# Minibinder variants against a Bacteroidales putative pre-16S rRNA nuclease

Target, the putative pre-16S rRNA nuclease: MDRIVGIDYGRKRVGVAVSDPLGIFASALDTVHSAKIIEYLENYARKERVVRFVVGWPVNMDGRPSESQKDVEVFLKQLAKAFPDIPVTLEDERFTSVLAHRAMIDGGMKYSDRRDKASVDRISAAIILQSFLDRSANMPGGPQI

Starting binder, 72 residues: LEEHAKTWLKLTRVFIRVIREGIGMDRAKIAELGPRSGSHQRSLAFFQRLLAKYQRKERRLIAFLAAIEAAR

A model of the two together, with the target as the first chain:
Amino acid sequence: MDRIVGIDYGRKRVGVAVSDPLGIFASALDTVHSAKIIEYLENYARKERVVRFVVGWPVNMDGRPSESQKDVEVFLKQLAKAFPDIPVTLEDERFTSVLAHRAMIDGGMKYSDRRDKASVDRISAAIILQSFLDRSANMPGGPQI
Amino acid sequence: LEEHAKTWLKLTRVFIRVIREGIGMDRAKIAELGPRSGSHQRSLAFFQRLLAKYQRKERRLIAFLAAIEAAR
Repeated sequence: MDRIVGIDYGRKRVGVAVSDPLGIFASALDTVHSAKIIEYLENYARKERVVRFVVGWPVNMDGRPSESQKDVEVFLKQLAKAFPDIPVTLEDERFTSVLAHRAMIDGGMKYSDRRDKASVDRISAAIILQSFLDRSANMPGGPQI
Repeated sequence: LEEHAKTWLKLTRVFIRVIREGIGMDRAKIAELGPRSGSHQRSLAFFQRLLAKYQRKERRLIAFLAAIEAAR
């Protein structure tokens, strides 16, 4: 099954989301230690056909580059090395963590234990991926509902 | 996919509400600060684009669910 993988990369934790096989909806998948993310993605890609990575691009609310961009740039190099044939798309992630947090509180997301940060990371990855899927549905030749 | 669409519709409505709160705050700051409000003006422009995006998404989700219902 063809999958698009969404990634909210951080220094310590990485949020992971995946599309349905038709490429219409994103779902939160996992939160993974940053040191293990490439191994995790390699294991996932052995089981599912990954056709694209969508990676959140950190930008401050005022539009200036975030300090986190260097960490993401290092990750992008690692990703391209591990998966040279899989295209990578960058998606603006401004305000995404606020939306993810409010989704947990106001959106009826289930009570969770002390892993609230991991849940925010996964939901943020889903928001990032969903933004790409929505934009692609509006482009010529993109997936259709 | 129906359950996915219902989930995203609920979330999209939350997102629209939160973004409107941000717009209101930026507008209040722009009125208060006048010429010194540049960062809030840039933030407002971003929120306005984000609101339009999620309003379009809400309409598409409603249409998607209506199409499912009509096909029953």

Two binder helices lay across the site. The target offered nonpolar surface at F25, A126 and I127, continuing through A103 and L99 to F95 and M61, with charged side chains at R94, R102, D106 and D134. All structures here were predicted, and every outcome came from scoring a modelled interface rather than from measurement. Each mutant was made from and compared with the working design, the best sequence up to that point, which at first was the starting binder.

Mutant 1. L1R/L11G scored far below the starting binder. Binder L1 had rested against target D20 and F25, and L11, in the first helix, against target A103 and M109. The mutant could not be placed reliably on the target. Glycine removes a side chain and tends to loosen a helix, while arginine puts a charge where leucine was nonpolar, so either mutation could have been responsible.

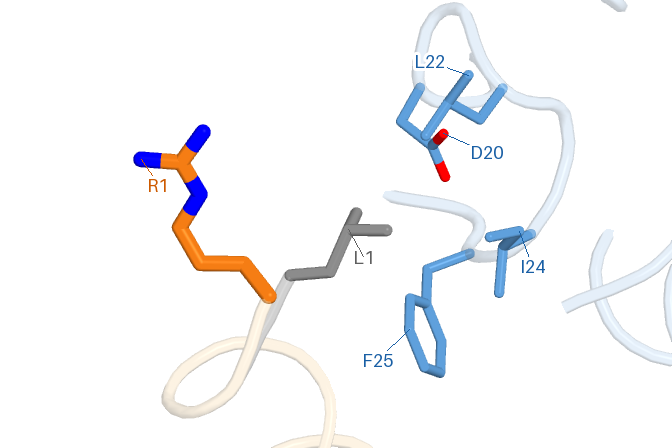
L1R overlaid on the earlier pose, with the old side chain in gray, the new one in orange, and target D20, L22, I24 and F25 in blue. In every panel, a dashed line is a polar contact in that particular model; the text counts only contacts that most of the models share.

Mutant 2. L1F/F46Y also came in far below the working design. In the second helix, binder F46 had lain against target M61 and R94. Both substitutions looked mild, a larger hydrophobic group beside target F25 and a hydroxyl added to the ring at 46, yet the prediction gave no dependable complex, leaving the cause unexplained.

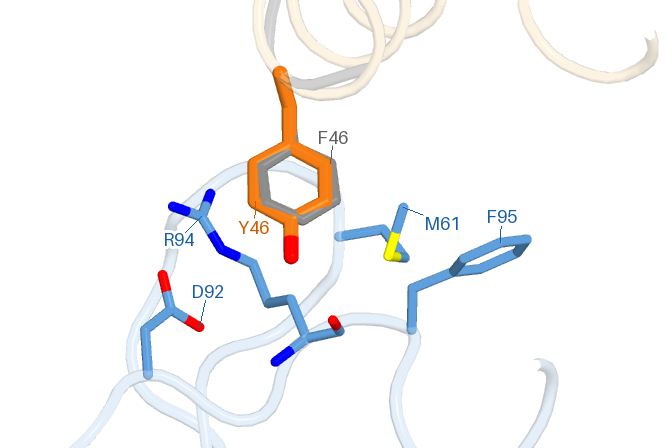
F46Y superimposed on the earlier pose, beside target M61, D92, R94 and F95.

Mutant 3. With A5I/K53R, the score fell far below that of the working design. Binder A5 had touched target F25, and binder K53 had hydrogen-bonded to target S131. No trustworthy arrangement emerged for the mutant. Branched isoleucine may have crowded F25, or the broader arginine may have fitted poorly at S131, but the two effects were not separated.

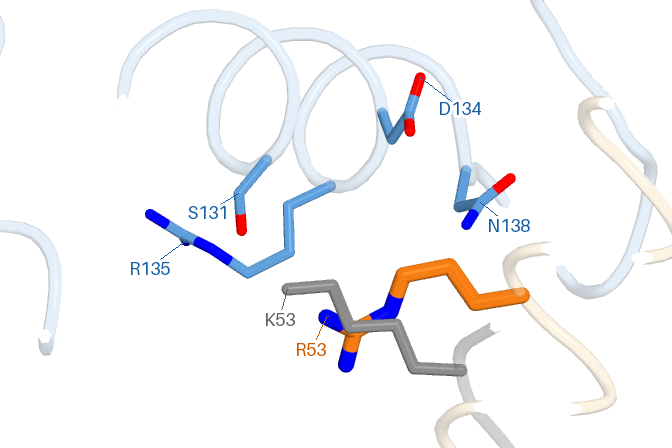
K53R near target S131, D134, R135 and N138.

Mutant 4. F15M/K57R scored far below the working design. Methionine at binder position 15 still met target L99 and I127. Binder R57 kept the lysine's salt bridge to target D134 and also reached Q130, while binder R60 gained a hydrogen bond to the D134 backbone. These contacts did not explain the drop, although a flexible methionine might fill the space less well than a rigid ring.

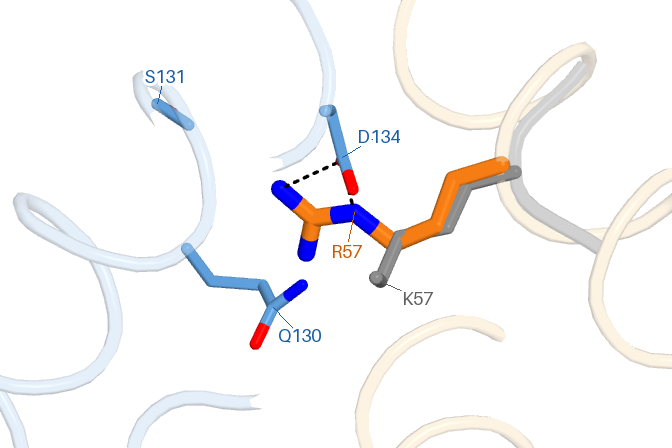
K57R with target Q130, S131 and D134.

Mutant 5. F47W/L50P landed far below the working design. Binder F47 had packed against target M61 and F95, whereas tryptophan made no lasting contact. P50 did meet F95, which the leucine had only grazed, but in the binder's other helix L11, V14 and V18 lost their contacts with target A103, R102 and F95, respectively. A proline kink or the larger ring could have disturbed how both helices sat.

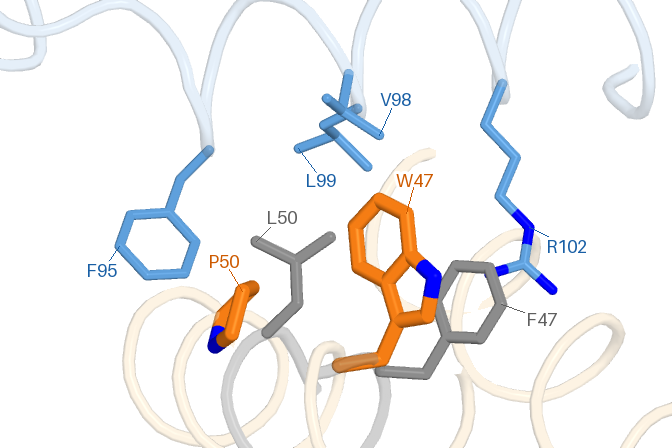
F47W/L50P near target F95, V98, L99 and R102, with the old binder overlaid on the new pose.

Mutant 6. V14I/K57R scored above the starting binder and became the working design. Like the valine, binder I14 lay against target R102 and D106, and binder R57 again paired with target D134 and touched Q130. Binder F15 now reached target A103, and binder H4 and K10 gained hydrogen bonds to target S27 and the G107 backbone, though binder F64 left target I145. Isoleucine may have covered its neighbors more fully, but neither mutation was tested alone. Since K57R was tolerated here, F15M became the likelier cause of the drop in mutant 4.

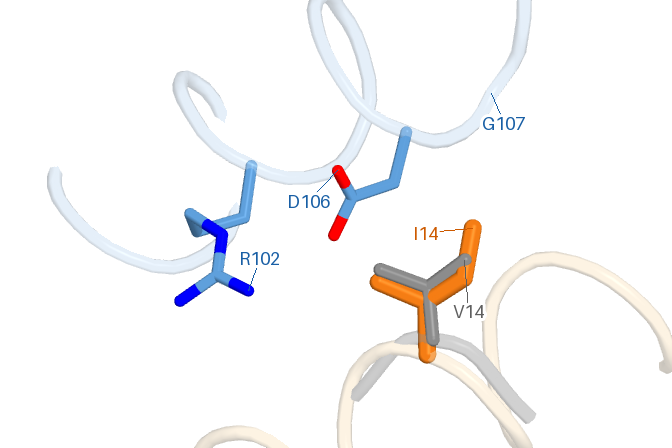
V14I beside target R102, D106 and G107.

Mutant 7. I19G/L61Y fell far below the new working design. Glycine gave up the contact between binder I19 and target F95. Binder L61 had touched target F25 and M139; tyrosine kept F25 and hydrogen-bonded to target Q130 and D134, and the binder shifted on the site. The new bonds apparently did not make up for lost packing, a more flexible helix or the altered seating.

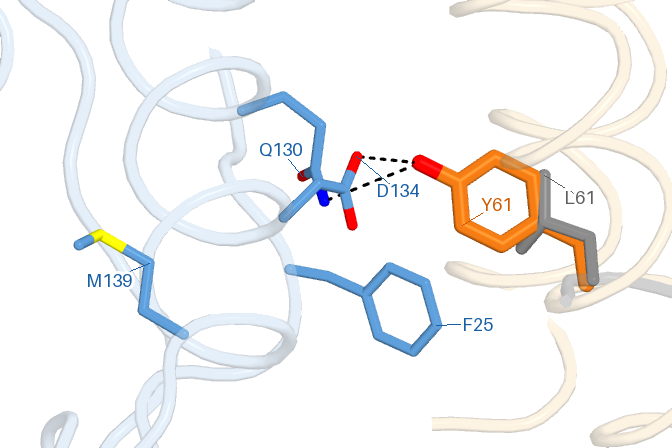
L61Y among target F25, Q130, D134 and M139.

Mutant 8. A5I/K10Q scored far below the working design. Binder A5 had sat against target F25, and binder K10 had bonded to the backbone of target G107, but the mutant's placement was too uncertain to assign contacts. Mutant 3 had shared both A5I and this result, which suggested limited room at position 5 without proving it.

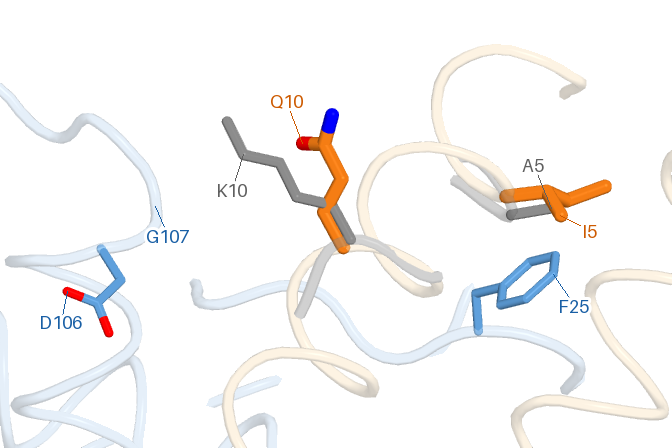
A5I/K10Q laid over the earlier pose, with target F25, D106 and G107.

Mutant 9. For F15N/A63R, the score was far below that of the working design, and no reliable complex was predicted. Binder F15 had covered target L99, A103 and I127, while binder A63 had no regular contact with the target. The more plausible cause was therefore the small, polar asparagine, a poor match for a hydrophobic patch.

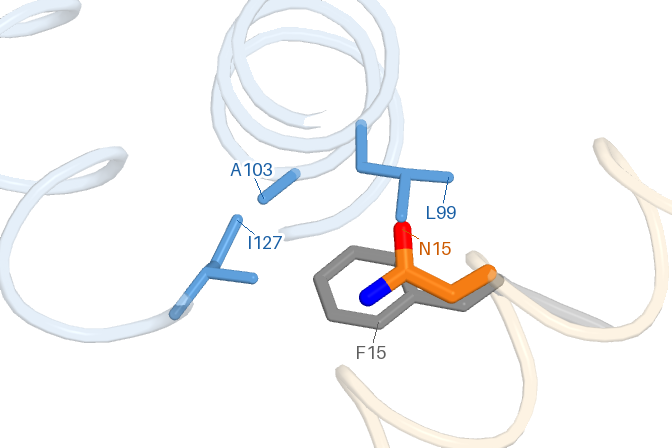
F15N overlaid on the earlier pose, facing target L99, A103 and I127.

Mutant 10. W8I/Y54M ended far below the working design, without a well-defined position on the target. Binder W8 had packed against target F25, A126, I127 and Q130 and hydrogen-bonded to Q130 and the A26 backbone. Isoleucine offers neither the broad ring nor a side-chain hydrogen-bond donor. Binder Y54 had touched target L99, so its replacement may also have contributed.

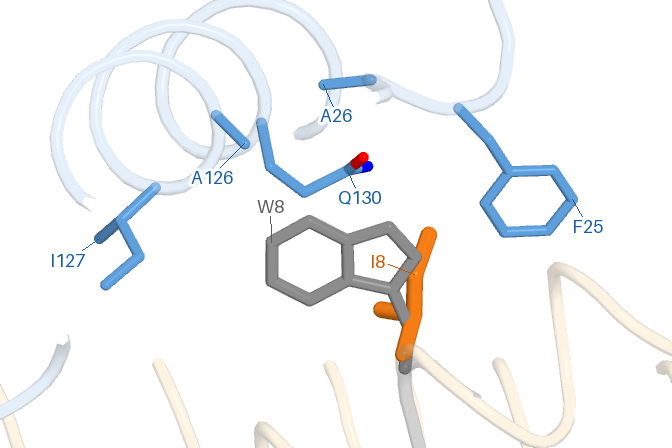
W8I superimposed on the earlier pose, among target F25, A26, A126, I127 and Q130.

Mutant 11. W8V/L61Y likewise scored far below the working design, and its docking was uncertain. Valine was probably too small to span the surface that binder W8 had covered. However, L61Y altered the binder residue lying against target F25 and M139 and had also been part of mutant 7, so the loss could not be assigned to position 8 alone.

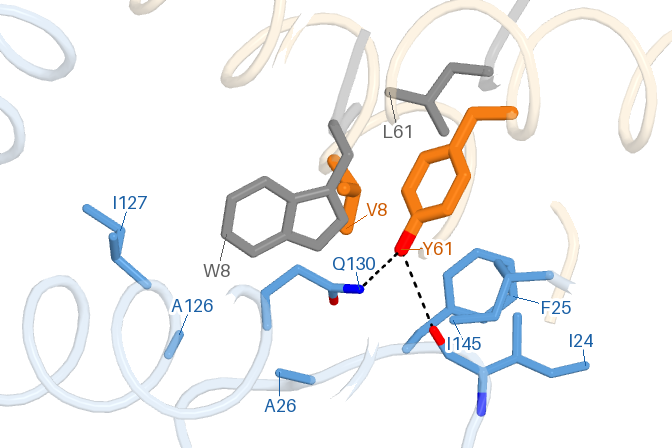
W8V/L61Y with target I24, F25, A26, A126, I127, Q130 and I145.

Mutant 12. H4M/R49V rose above the working design, and both mutations were carried forward. Binder M4 gave up the histidine's hydrogen bond to target S27, kept the contact with F25 and added one with D20. Binder R49 had stood close to target R94, another positive charge, whereas valine made no persistent target contact. Relief of that repulsion, better packing by methionine, or both could account for the gain.

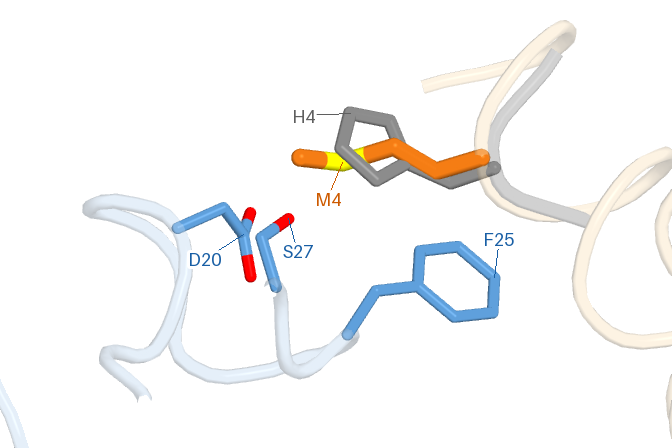
H4M next to target D20, F25 and S27.

Mutant 13. F15Q/V49R scored far below the updated working design. Where binder F15 had met target L99, A103 and I127, glutamine retained only L99. The restored binder R49 again stood near target R94. Binder I14 also lost target R102, though binder F64 picked up target P140. Reduced hydrophobic coverage and renewed repulsion were both plausible costs.

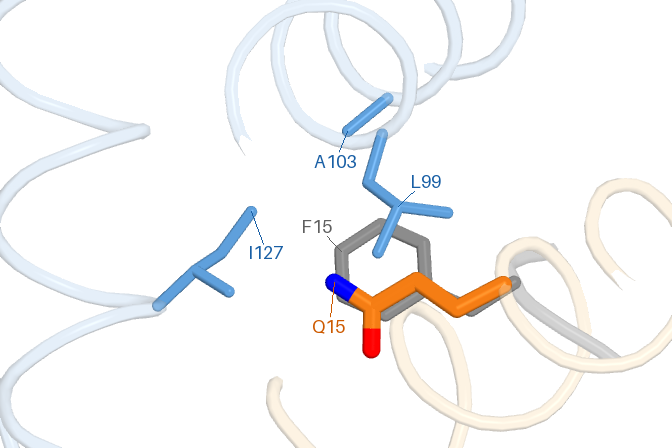
F15Q facing target L99, A103 and I127.

Mutant 14. R57T/R60E came out below the working design. The short threonine lost binder R57's salt bridge to target D134 and its contact with Q130. Glutamate at 60 lost the arginine's hydrogen bond to the D134 backbone and only brushed target N138. Elsewhere, binder W8 gained packing against target A26 and binder F15 lost target A103. The result was consistent with a preference for long, positive side chains around the acidic D134.

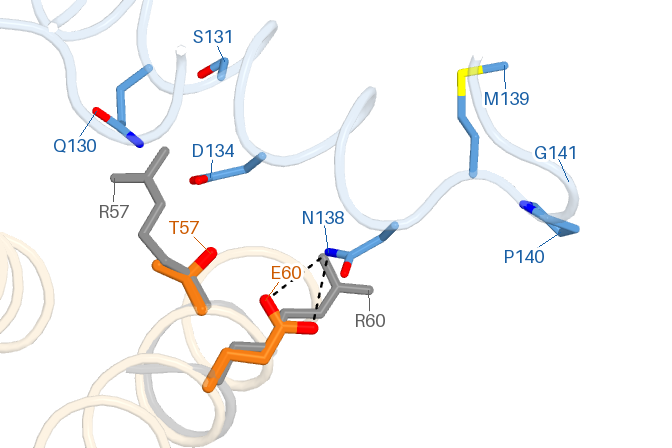
R57T/R60E near target Q130, S131, D134 and N138 through G141.

Mutant 15. V18A/F47L scored above the working design and replaced it. Binder V18 had touched target F95, L99 and R102, and alanine kept only R102. Binder L47 reached both target M61 and F95, where the phenylalanine had by then touched only F95, and binder S43 also met M61. Hydrogen bonds from binder W8 to target Q130 and from binder K53 to target S131 disappeared. Together, the smaller side chains may have let the second helix settle closer to M61.

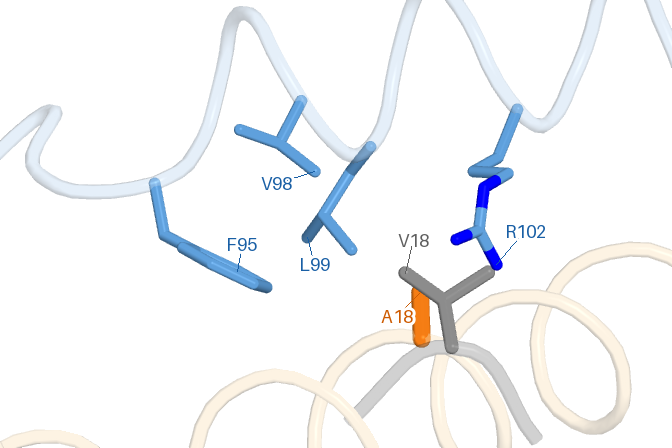
V18A beside target F95, V98, L99 and R102.

Mutant 16. S39Y/F46E dropped far below that working design. Binder position 39 switched from target D62 to M61, while binder E46 touched target M61 and F95 and formed a salt bridge with R94. The hydrogen bonds lost in mutant 15 returned, but binder I19 came off target F95 and binder R42 let go of target D62. A carboxylate among nonpolar neighbors, or the bulk of tyrosine, may have cost more than the salt bridge supplied.

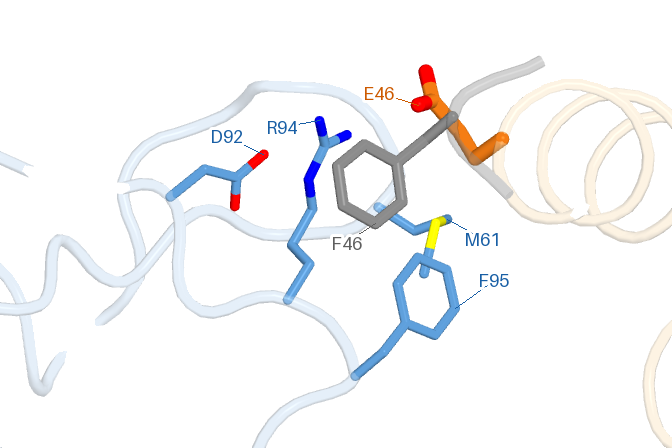
F46E with target M61, D92, R94 and F95.

Mutant 17. F46N/L47V scored far below the working design. Binder N46 exchanged the ring's packing against target M61 and R94 for a hydrogen bond to R94, and binder V47 kept target F95 but lost M61. The bonds to target Q130 and S131 returned again, while binder I19 left target F95, S43 left M61, and R42 lost its bond to the target D62 backbone. Polar contacts seemed a poor substitute for nonpolar coverage here.

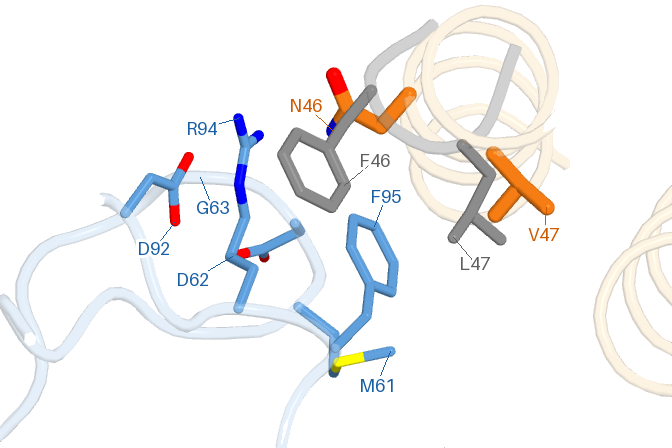
F46N/L47V among target M61, D62, G63, D92, R94 and F95.

Mutant 18. W8M/A18Y finished far below the working design. Binder M8 retained target F25 and Q130 but lost A126, I127 and A26, including the backbone hydrogen bond. Binder Y18 gained a hydrogen bond to target D106, yet target R102 lost its contact with binder I14 and its salt bridge with binder E21. Binder M4 also left target D20. An underfilled site at 8 and crowding at 18 were both possible.

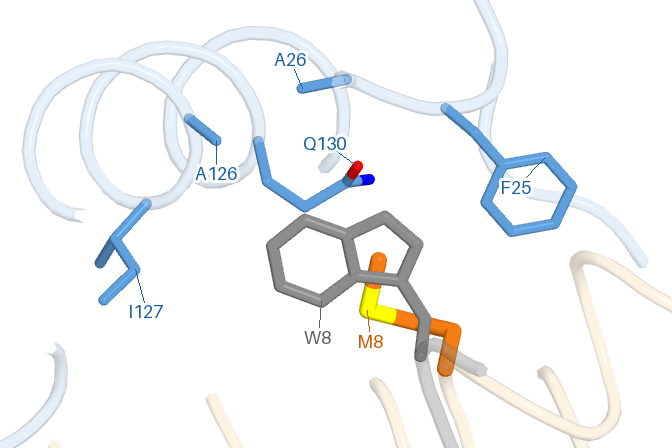
W8M against target F25, A26, A126, I127 and Q130.

Mutant 19. W8L/S43L scored far below the working design. Like methionine, leucine at binder position 8 reached only target F25 and Q130. Binder L43 still touched target M61, but binder L47 no longer did, and binder M4 and R57 lost target D20 and Q130, respectively. The missing tryptophan ring was a likely cause, although competition for space at M61 could have added to it.

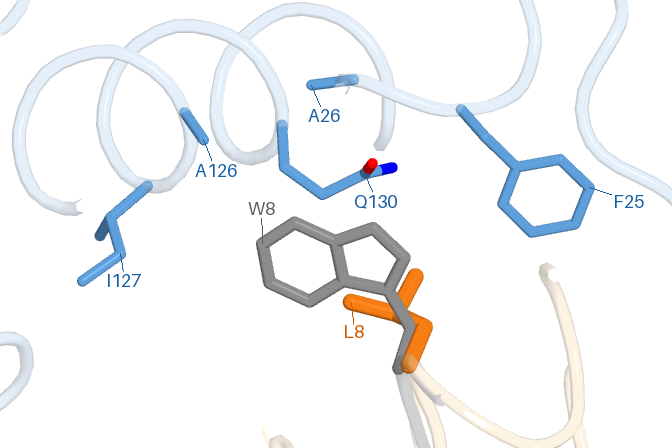
W8L with target F25, A26, A126, I127 and Q130.

The best design overall was mutant 15, which carried H4M/V14I/V18A/F47L/R49V/K57R relative to the starting binder. It scored far above the start, and its interface was predicted with confidence.

Final binder: LEEMAKTWLKLTRIFIRAIREGIGMDRAKIAELGPRSGSHQRSLAFLQVLLAKYQRRERRLIAFLAAIEAAR

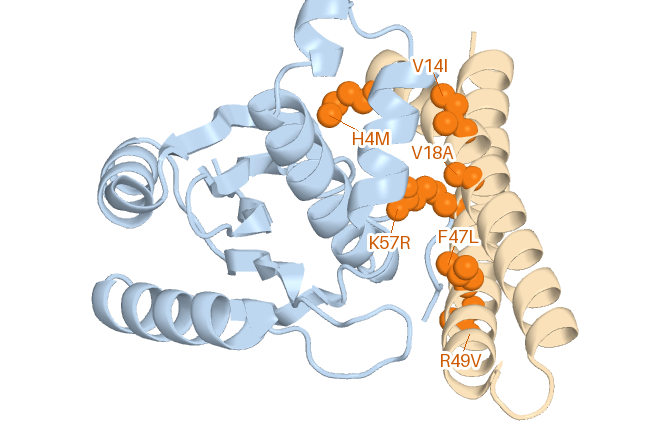
The whole final complex, with the target in pale blue, the binder in pale orange and the side chains that differ from the start as orange spheres.

Against this target, the predictions favor a hydrophobic interface built around three aromatic binder residues. W8 spans target F25, A126, I127 and Q130 and hydrogen-bonds to the A26 backbone. F15 covers target L99, A103 and I127, and F46 lies against target M61 and R94. Every mutant that replaced one of them scored far lower, though always with a second mutation, so their individual importance is inferred.

Around these, the predictions favor nonpolar binder side chains of modest size: L1, M4, A5 and L61 at target F25, L11 at A103, I14 and A18 at R102, and I19 and L47 at F95. They also favor arginines at binder positions 57 and 60 near target D134, and an uncharged residue at 49, where arginine lay close to target R94. Binder E21 pairs with target R102 but was never varied.

The modelled results argue against glycine or proline at helical contact positions and, more tentatively, against extra bulk at binder positions 5, 18, 47 and 61. They also argue against trading packing for polar bonds, since several mutants gained hydrogen bonds or a salt bridge while losing nonpolar contacts and scored far below the working design.